The target is an NlpC/P60 domain-containing protein from Pseudomonadota, with this sequence, possibly a single domain: MDIPYRYGGNTPKGGFDCSGLIVYVYNKAAGIKLPRTIQLMSTKGRSIEGQPPAPGDLVFFNTTGEKYSHAGIYVGQGRFVHAPSAGGTVRLDYITSPYWAAKFTEARRITP

The starting binder is a nanobody (VHH) of 112 residues: EVQLVESGGGLVQAGGSLRLSCVASGITIEDDAMAWYRQPPGNERDWVATILAEFILYADSVKGRFTVSRDNAKNTLYLQMNSLEPEDTATYYCWDLMKDIWGQGTLVTVSS

Folding the sequences together gives this model.
Amino acid sequence: MDIPYRYGGNTPKGGFDCSGLIVYVYNKAAGIKLPRTIQLMSTKGRSIEGQPPAPGDLVFFNTTGEKYSHAGIYVGQGRFVHAPSAGGTVRLDYITSPYWAAKFTEARRITP
Amino acid sequence: EVQLVESGGGLVQAGGSLRLSCVASGITIEDDAMAWYRQPPGNERDWVATILAEFILYADSVKGRFTVSRDNAKNTLYLQMNSLEPEDTATYYCWDLMKDIWGQGTLVTVSS
Repeated sequence: MDIPYRYGGNTPKGGFDCSGLIVYVYNKAAGIKLPRTIQLMSTKGRSIEGQPPAPGDLVFFNTTGEKYSHAGIYVGQGRFVHAPSAGGTVRLDYITSPYWAAKFTEARRITP
Repeated sequence: EVQLVESGGGLVQAGGSLRLSCVASGITIEDDAMAWYRQPPGNERDWVATILAEFILYADSVKGRFTVSRDNAKNTLYLQMNSLEPEDTATYYCWDLMKDIWGQGTLVTVSS
């Protein structure tokens, strides 16, 4: 979890941006190819319609004033993994924390 | 020194079971995406399973027969392999996806 955020990054050695981390994990973990941008990712899979997320679901946030401006992977027990922003590193945060809960847009399930 | 060391491989008859271990040293794997891959003799490495916290996925060919788990106190990843088939014969590798570190592998031979 010490990998630096890098705009446009999608590898451990080159660093990750938020969508790059998601693409890397899903490609390596399951051979599932996802689109490179958060906006395109938000059109994939199915909305969970406000139900609690399950491990593997993509969680989307509004960090810039736009609903689909940040994303991560839900990993259970209220936690999600993400590459947060420049100056940060890949980390786990709680979706239920005041900051992330206030910014939450939706979750989507990519796996059947 | 940073390394992943697999063990537990060996010769087993079809229908048998083995438990593989991957012990990490010099790094902590608790929060990392970890995977098992295998390389059959004369073939490419194939994905077997991935674990990231409670997000767990298996290749279709091993689903229901293999179980990945980890013991964070021992900094160890496990692969329980049941109902082994000759087609499971391979060198099994653990991989830390986040740090891009591979183990050296442990050979599993399943005889008919």

The site on the target combines helical residues (Tyr24, Val25, Tyr26, Lys28, Ala29), a largely hydrophobic strand surface (Ile73, Val75, Val81 and Leu92, along with Arg79), and loop residues such as Met1, Pro55 and Gln77. The binder meets the helix with CDR3 and with framework residues Tyr37 and Trp47, which hydrogen bond to the backbone of target Lys28 and Ala29, respectively. CDR2 lies around target Val75, and CDR1 near target Met1. Numbering is sequential along each chain and follows no antibody scheme.

All structures and binding outcomes here are computational predictions, and none comes from an assay. Each mutant is built on and compared with the template, meaning the best design so far.

The first mutant combines Ala33 to Phe in CDR1 with Ala53 to Glu in CDR2. Predicted affinity for the target after these edits is improved. Ala33 has no steady contact, whereas Phe33 reaches the hydrophobic side chains of target Val25 and Val81. Glu53 keeps the alanine's contact with target Val75 and adds a salt bridge to target Arg79. Nearby, binder Leu52 gains contact with target Met1 and Val81. Both hydrophobic burial and charge pairing plausibly help, but their shares cannot be separated. This mutant becomes the template.

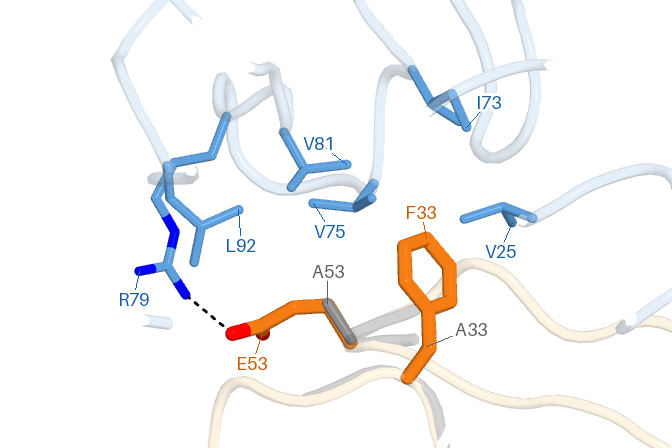
Ala33 to Phe and Ala53 to Glu near target Val25, Val75, Arg79 and Val81, with old side chains gray, new ones orange and target residues blue. Here and below, any dashes link polar atoms that lie close in one sampled model; the description keeps to bonds found in a majority of the models.

The next edit is Leu97 to Ile in CDR3. According to the structural model, it greatly decreases binding to the target. The backbone of Leu97 hydrogen bonds to target Tyr24, while Ile97 rests against target Tyr24 and Ala29 without that bond. Isoleucine branches close to the backbone and may shift the loop out of bonding position. Leu97 is kept.

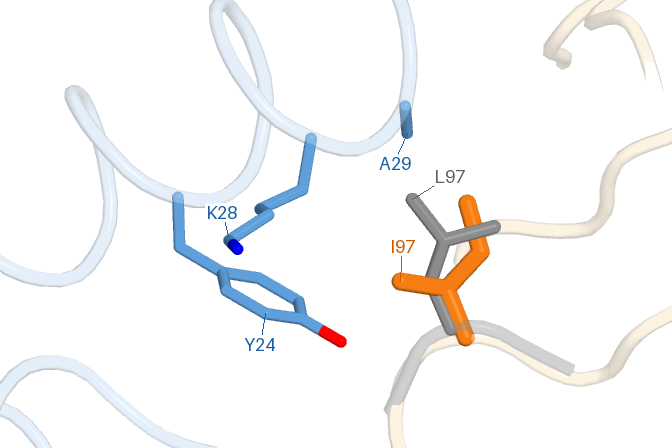
Leu97 to Ile beside target Tyr24, Lys28 and Ala29.

For the binder in complex with the target, Leu97 to Tyr is predicted to be a strongly affinity-reducing change. Tyr97 also touches target Tyr24 and Ala29 and loses the backbone hydrogen bond. New contacts elsewhere, including binder Met98 with target Val90, do not compensate. Two differently shaped replacements losing the same bond suggest that leucine supports a particular loop geometry, and the template retains it.

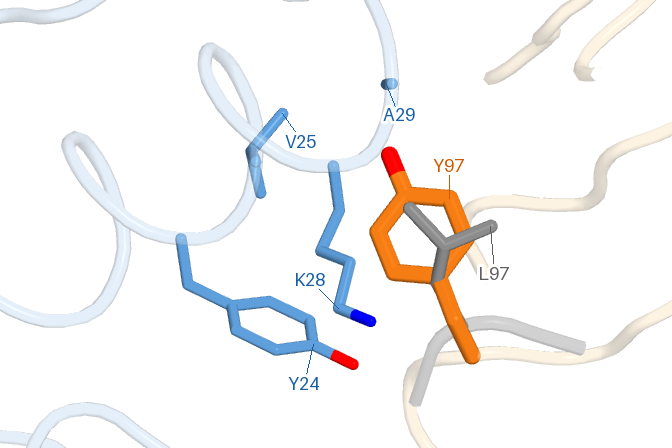
Leu97 to Tyr beside target Tyr24, Val25, Lys28 and Ala29.

After Phe33 to Tyr together with Glu53 to Gln, computed affinity for the target is much reduced. The mutant cannot be placed reliably on the target, so its contacts are unknown. Chemically, it adds a hydroxyl to the ring that lay against target Val25 and Val81 and removes the charge that paired with target Arg79. Either could be costly, and neither edit is adopted.

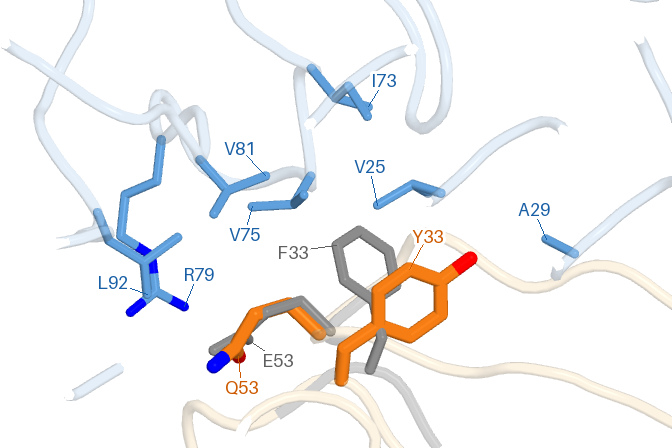
Phe33 to Tyr and Glu53 to Gln, with target Val25, Val75, Arg79 and Val81.

Another mutant pairs Leu52 to Pro in CDR2 with Trp95 to Phe in CDR3. In the model, these edits sharply decrease binding, and no dependable binding mode emerges. In the template, Leu52 covers target Met1, Val75 and Val81, and Trp95 lies against target Lys28. Proline may distort CDR2, and the smaller ring may cover less of the lysine. Both edits are dropped.

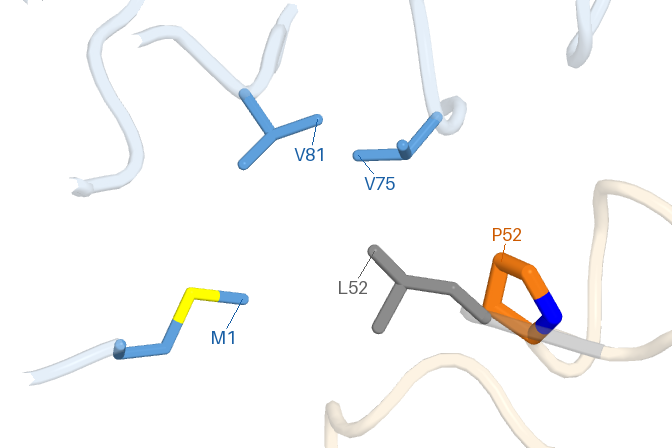
Leu52 to Pro, with target Met1, Val75 and Val81.

Leu57 to Thr in CDR2 is computed to be a strongly affinity-reducing change, and it leaves the binder's placement uncertain. Leu57 only grazes target Tyr26, Ala30 and Thr111, so its contacts do not explain a loss this large. It may help to shape CDR2, and it stays in the template.

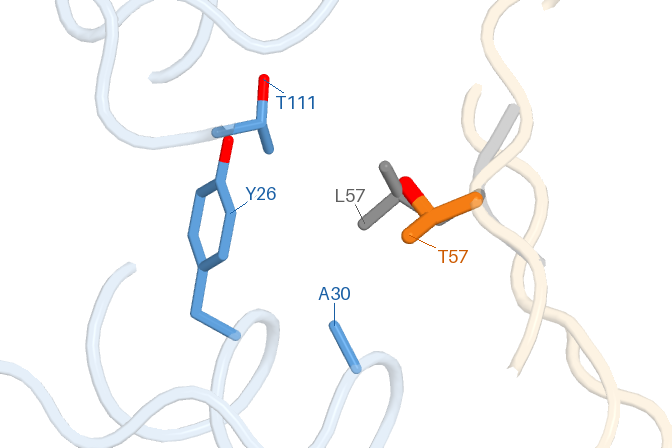
Leu57 to Thr, overlaid on the template's pose, near target Tyr26, Ala30 and Thr111.

After Asp32 to Val in CDR1 and Asp100 to Glu in CDR3, predicted affinity is reduced. In the template, Asp32 only brushes target Met1, and Asp100 has no stable partner. Val32 makes no lasting contact, while the longer Glu100 reaches target Pro12 and hydrogen bonds to target Tyr24. Binder Leu97 gains packing on the target helix, but binder Asp31 loses target Leu92. These contacts give no clear reason for the decline, which comes despite an added hydrogen bond. The template is unchanged.

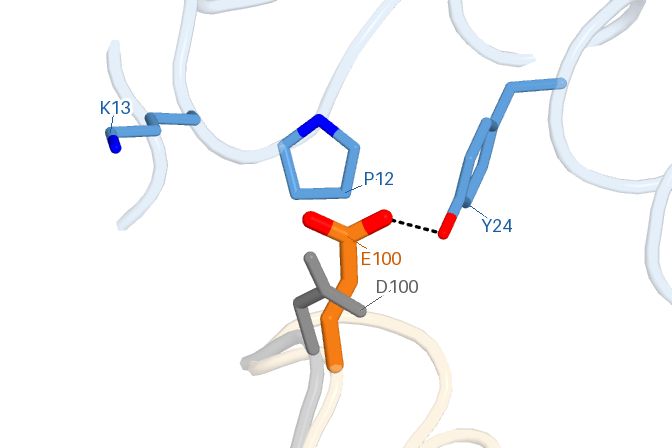
Asp100 to Glu near target Pro12, Lys13 and Tyr24.

The following mutant carries Leu52 to Arg and Glu54 to Gly, both in CDR2. According to the structural model, the pair greatly decreases binding and yields no trustworthy complex. Arginine brings a charge to a position facing the nonpolar target residues Met1, Val75 and Val81. Glycine removes the side chain of a residue that lay along target Pro55, Gly76 and Gln77, and may loosen a backbone that hydrogen bonds to target Val75. Either edit could be responsible, and neither is kept.

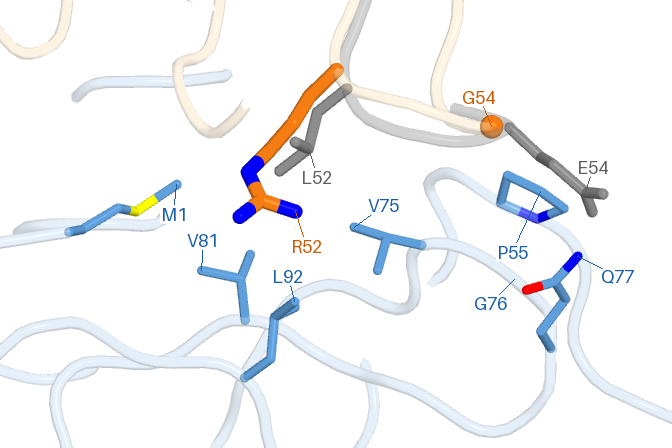
Leu52 to Arg and Glu54 to Gly, with target Met1, Pro55, Val75, Gln77 and Val81.

For the modelled complex, Glu54 to Ser is a roughly affinity-neutral change. Ser54 gives up the packing against target Gly76 and Gln77 and the hydrogen bond to Gln77. It retains contact with target Pro55 and the main-chain hydrogen bond to target Val75. This suggests that the far end of the glutamate contributes little and that backbone pairing may matter more. With no clear gain, Glu54 remains.

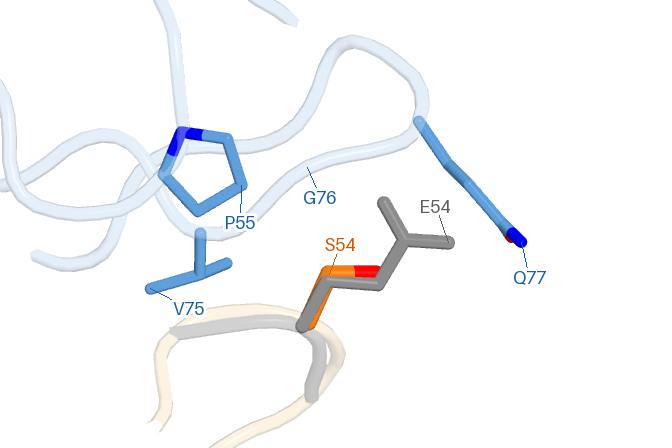
Glu54 to Ser beside target Pro55, Val75, Gly76 and Gln77.

Predicted affinity for the target after Leu52 to Tyr is improved. Tyr52 keeps the leucine's contacts with target Met1, Val75 and Val81 and extends to target Leu92, which binder Asp31 no longer touches. Binder Phe33 and Met98 also gain contact with target Met1, and binder Leu57 with target Thr111. The broad aromatic ring probably covers this hydrophobic surface more completely. Tyr52 joins Phe33 and Glu53 in the template.

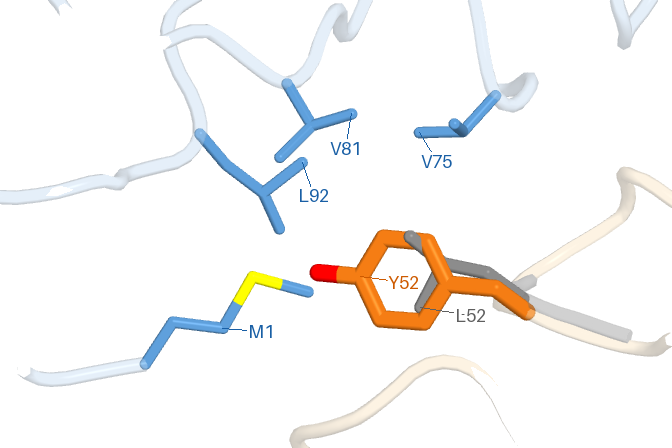
Leu52 to Tyr, with target Met1, Val75, Val81 and Leu92.

Two CDR1 edits follow, Asp32 to Val and Phe33 to Leu. The model indicates that together they greatly decrease binding. Val32 again has no steady partner. Where Phe33 sits against target Met1, Val25 and Val81, Leu33 makes only a glancing contact with Val25. Leucine is probably too short to fill this space, although Val32, present in an earlier unfavorable pair as well, may share responsibility. Both edits are discarded.

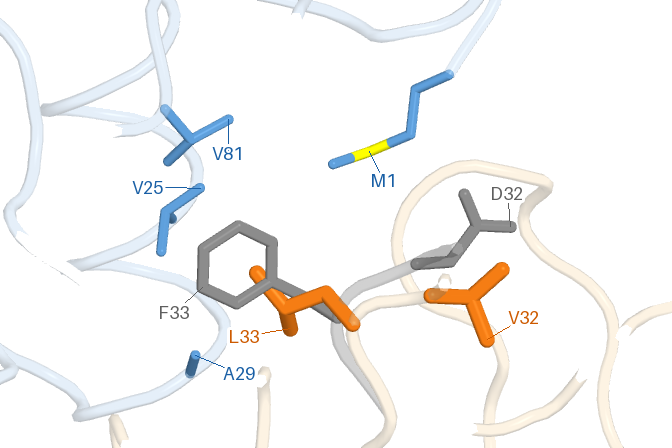
Asp32 to Val and Phe33 to Leu near target Met1, Val25, Ala29 and Val81.

On its own, Phe33 to Tyr is predicted to be a strongly affinity-reducing change. Tyr33 still contacts target Met1, Val25 and Val81, but binder Tyr52 loses target Leu92. A likely explanation is that the added hydroxyl is costly to bury among nonpolar side chains and disturbs the neighboring packing. The same edit may have contributed to the loss when paired with Glu53 to Gln. Phe33 is retained.

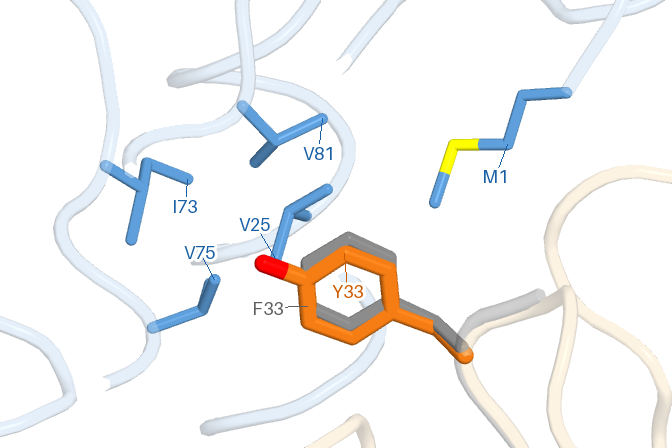
Phe33 to Tyr, with target Met1, Val25, Ile73, Val75 and Val81.

After Thr50 to Tyr in CDR2, expected affinity for the target is much reduced. Thr50 touches target Ala29 and hydrogen bonds to its backbone. Tyr50 preserves the contact but not the bond, presumably because its hydroxyl lies too far out along a bulky side chain. New packing of binder Leu97 and Met98 against target Tyr24 does not offset this, and Thr50 stays.

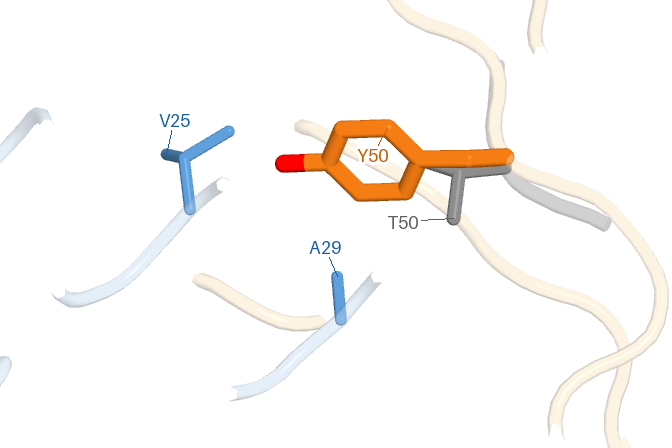
Thr50 to Tyr beside target Val25 and Ala29.

The next mutant combines Phe55 to Tyr in CDR2 with Leu97 to Pro in CDR3. According to the structural model, the edits sharply decrease binding, leaving no well-defined complex. Binder Phe55 occupies a mostly nonpolar patch formed by target Tyr26, Pro55, Gly56, Ile73 and Val75, where a hydroxyl may fit poorly. Proline constrains the backbone at the position that hydrogen bonds to target Tyr24. The two effects cannot be distinguished, and neither edit is carried forward.

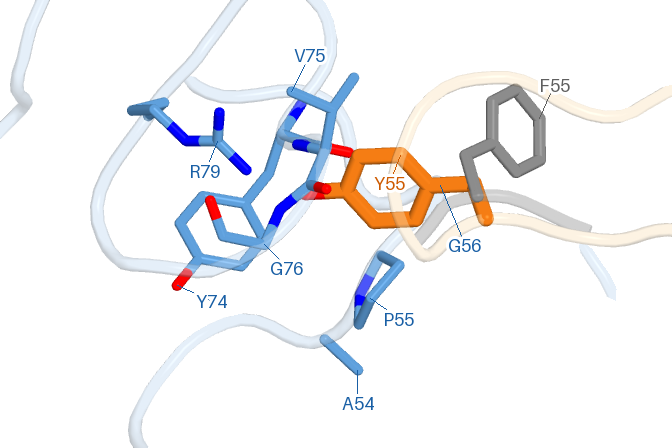
Binder Phe55 to Tyr, overlaid on the template's pose, near target Pro55, Gly56, Val75 and Arg79.

For the binder in complex with the target, Tyr52 to Ile is computed to be a strongly affinity-reducing change. Ile52 touches target Val25 in place of Met1, Val75, Val81 and Leu92. Binder Glu54 also loses target Pro55, and binder Trp95 loses target Lys28, suggesting a wider shift. Since leucine reached most of the patch and isoleucine does not, shape appears to matter here as well as hydrophobicity. Tyr52 is kept.

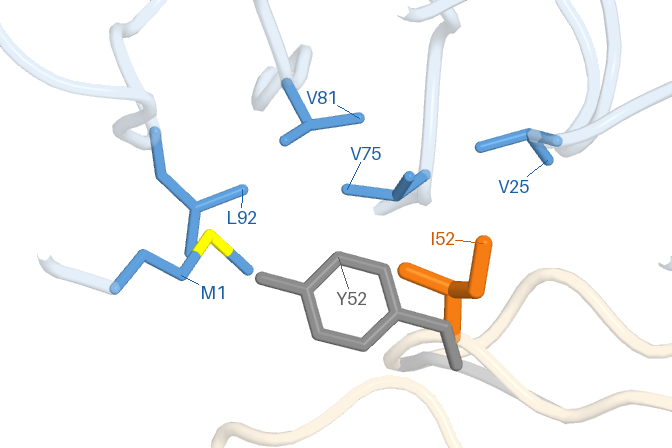
Tyr52 to Ile, with target Met1, Val25, Val75, Val81 and Leu92.

After Asp32 to Asn together with Leu97 to Tyr, predicted affinity is greatly reduced, and the binder's position cannot be assigned with confidence. In the template, Asp32 hardly meets target Met1, whereas Leu97 bonds to target Tyr24 and rests on target Ala29. Tyr97 was already very unfavorable alone and is the likelier cause, though Asn32 is not tested separately. The template stands.

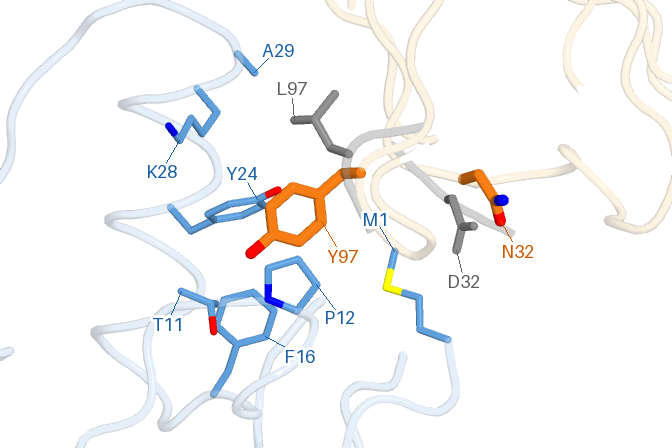
Asp32 to Asn and Leu97 to Tyr, overlaid on the template's pose, near target Met1, Tyr24, Lys28 and Ala29.

Binder Phe55 to Met, according to the structural model, increases binding to the target. Met55 keeps the contacts with target Tyr26, Pro55, Gly56 and Ile73 and gives up the one with Val75. In CDR3, Leu97 gains contact with target Lys28, and Met98 with target Tyr24. A flexible, nonpolar side chain may conform to this patch better than a rigid ring and let the binder settle against the helix. The edit is adopted.

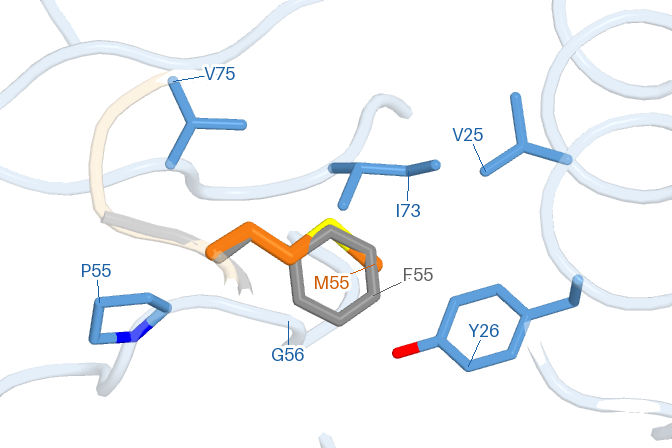
Binder Phe55 to Met, with target Tyr26, Pro55, Gly56, Ile73 and Val75.

The best design overall carries Ala33 to Phe, Leu52 to Tyr, Ala53 to Glu and Phe55 to Met. Its predicted binding is far better than that of the starting binder, and its interface is modelled with confidence. Its sequence is: EVQLVESGGGLVQAGGSLRLSCVASGITIEDDFMAWYRQPPGNERDWVATIYEEMILYADSVKGRFTVSRDNAKNTLYLQMNSLEPEDTATYYCWDLMKDIWGQGTLVTVSS

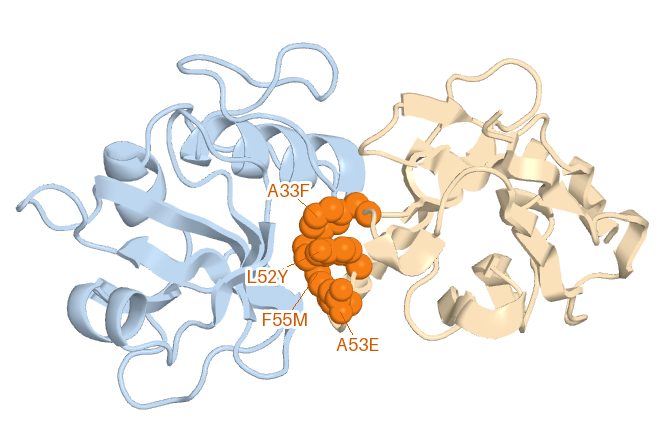
The whole final complex, with the target pale blue, the binder pale orange and the side chains that differ from the start as orange spheres.

Against this target, the predictions favor closely fitted hydrophobic coverage around target Met1, Val25, Val75, Val81 and Leu92, supplied by phenylalanine at binder position 33 and tyrosine at 52. They prefer flexible methionine to phenylalanine at binder position 55. Glutamate at 53 complements target Arg79, although its benefit is not isolated. The favored designs also keep the hydrogen bonds from binder Tyr37, Trp47 and Thr50 to the backbone of the target helix, and from the backbone of binder Leu97 to target Tyr24. Binder position 54 accepts glutamate or serine, both of which pair with the backbone of target Val75.

In the binder, the predictions disfavor a ring hydroxyl at 33, bulky tyrosine at 50, isoleucine at 52, threonine at 57, and isoleucine or tyrosine at 97. Leucine at 33, valine at 32, arginine at 52, glycine at 54 and proline at 52 or 97 are also suspect, but appear only in paired edits. Extra packing does not rescue predicted affinity in any mutant that loses the hydrogen bond at binder position 50 or 97.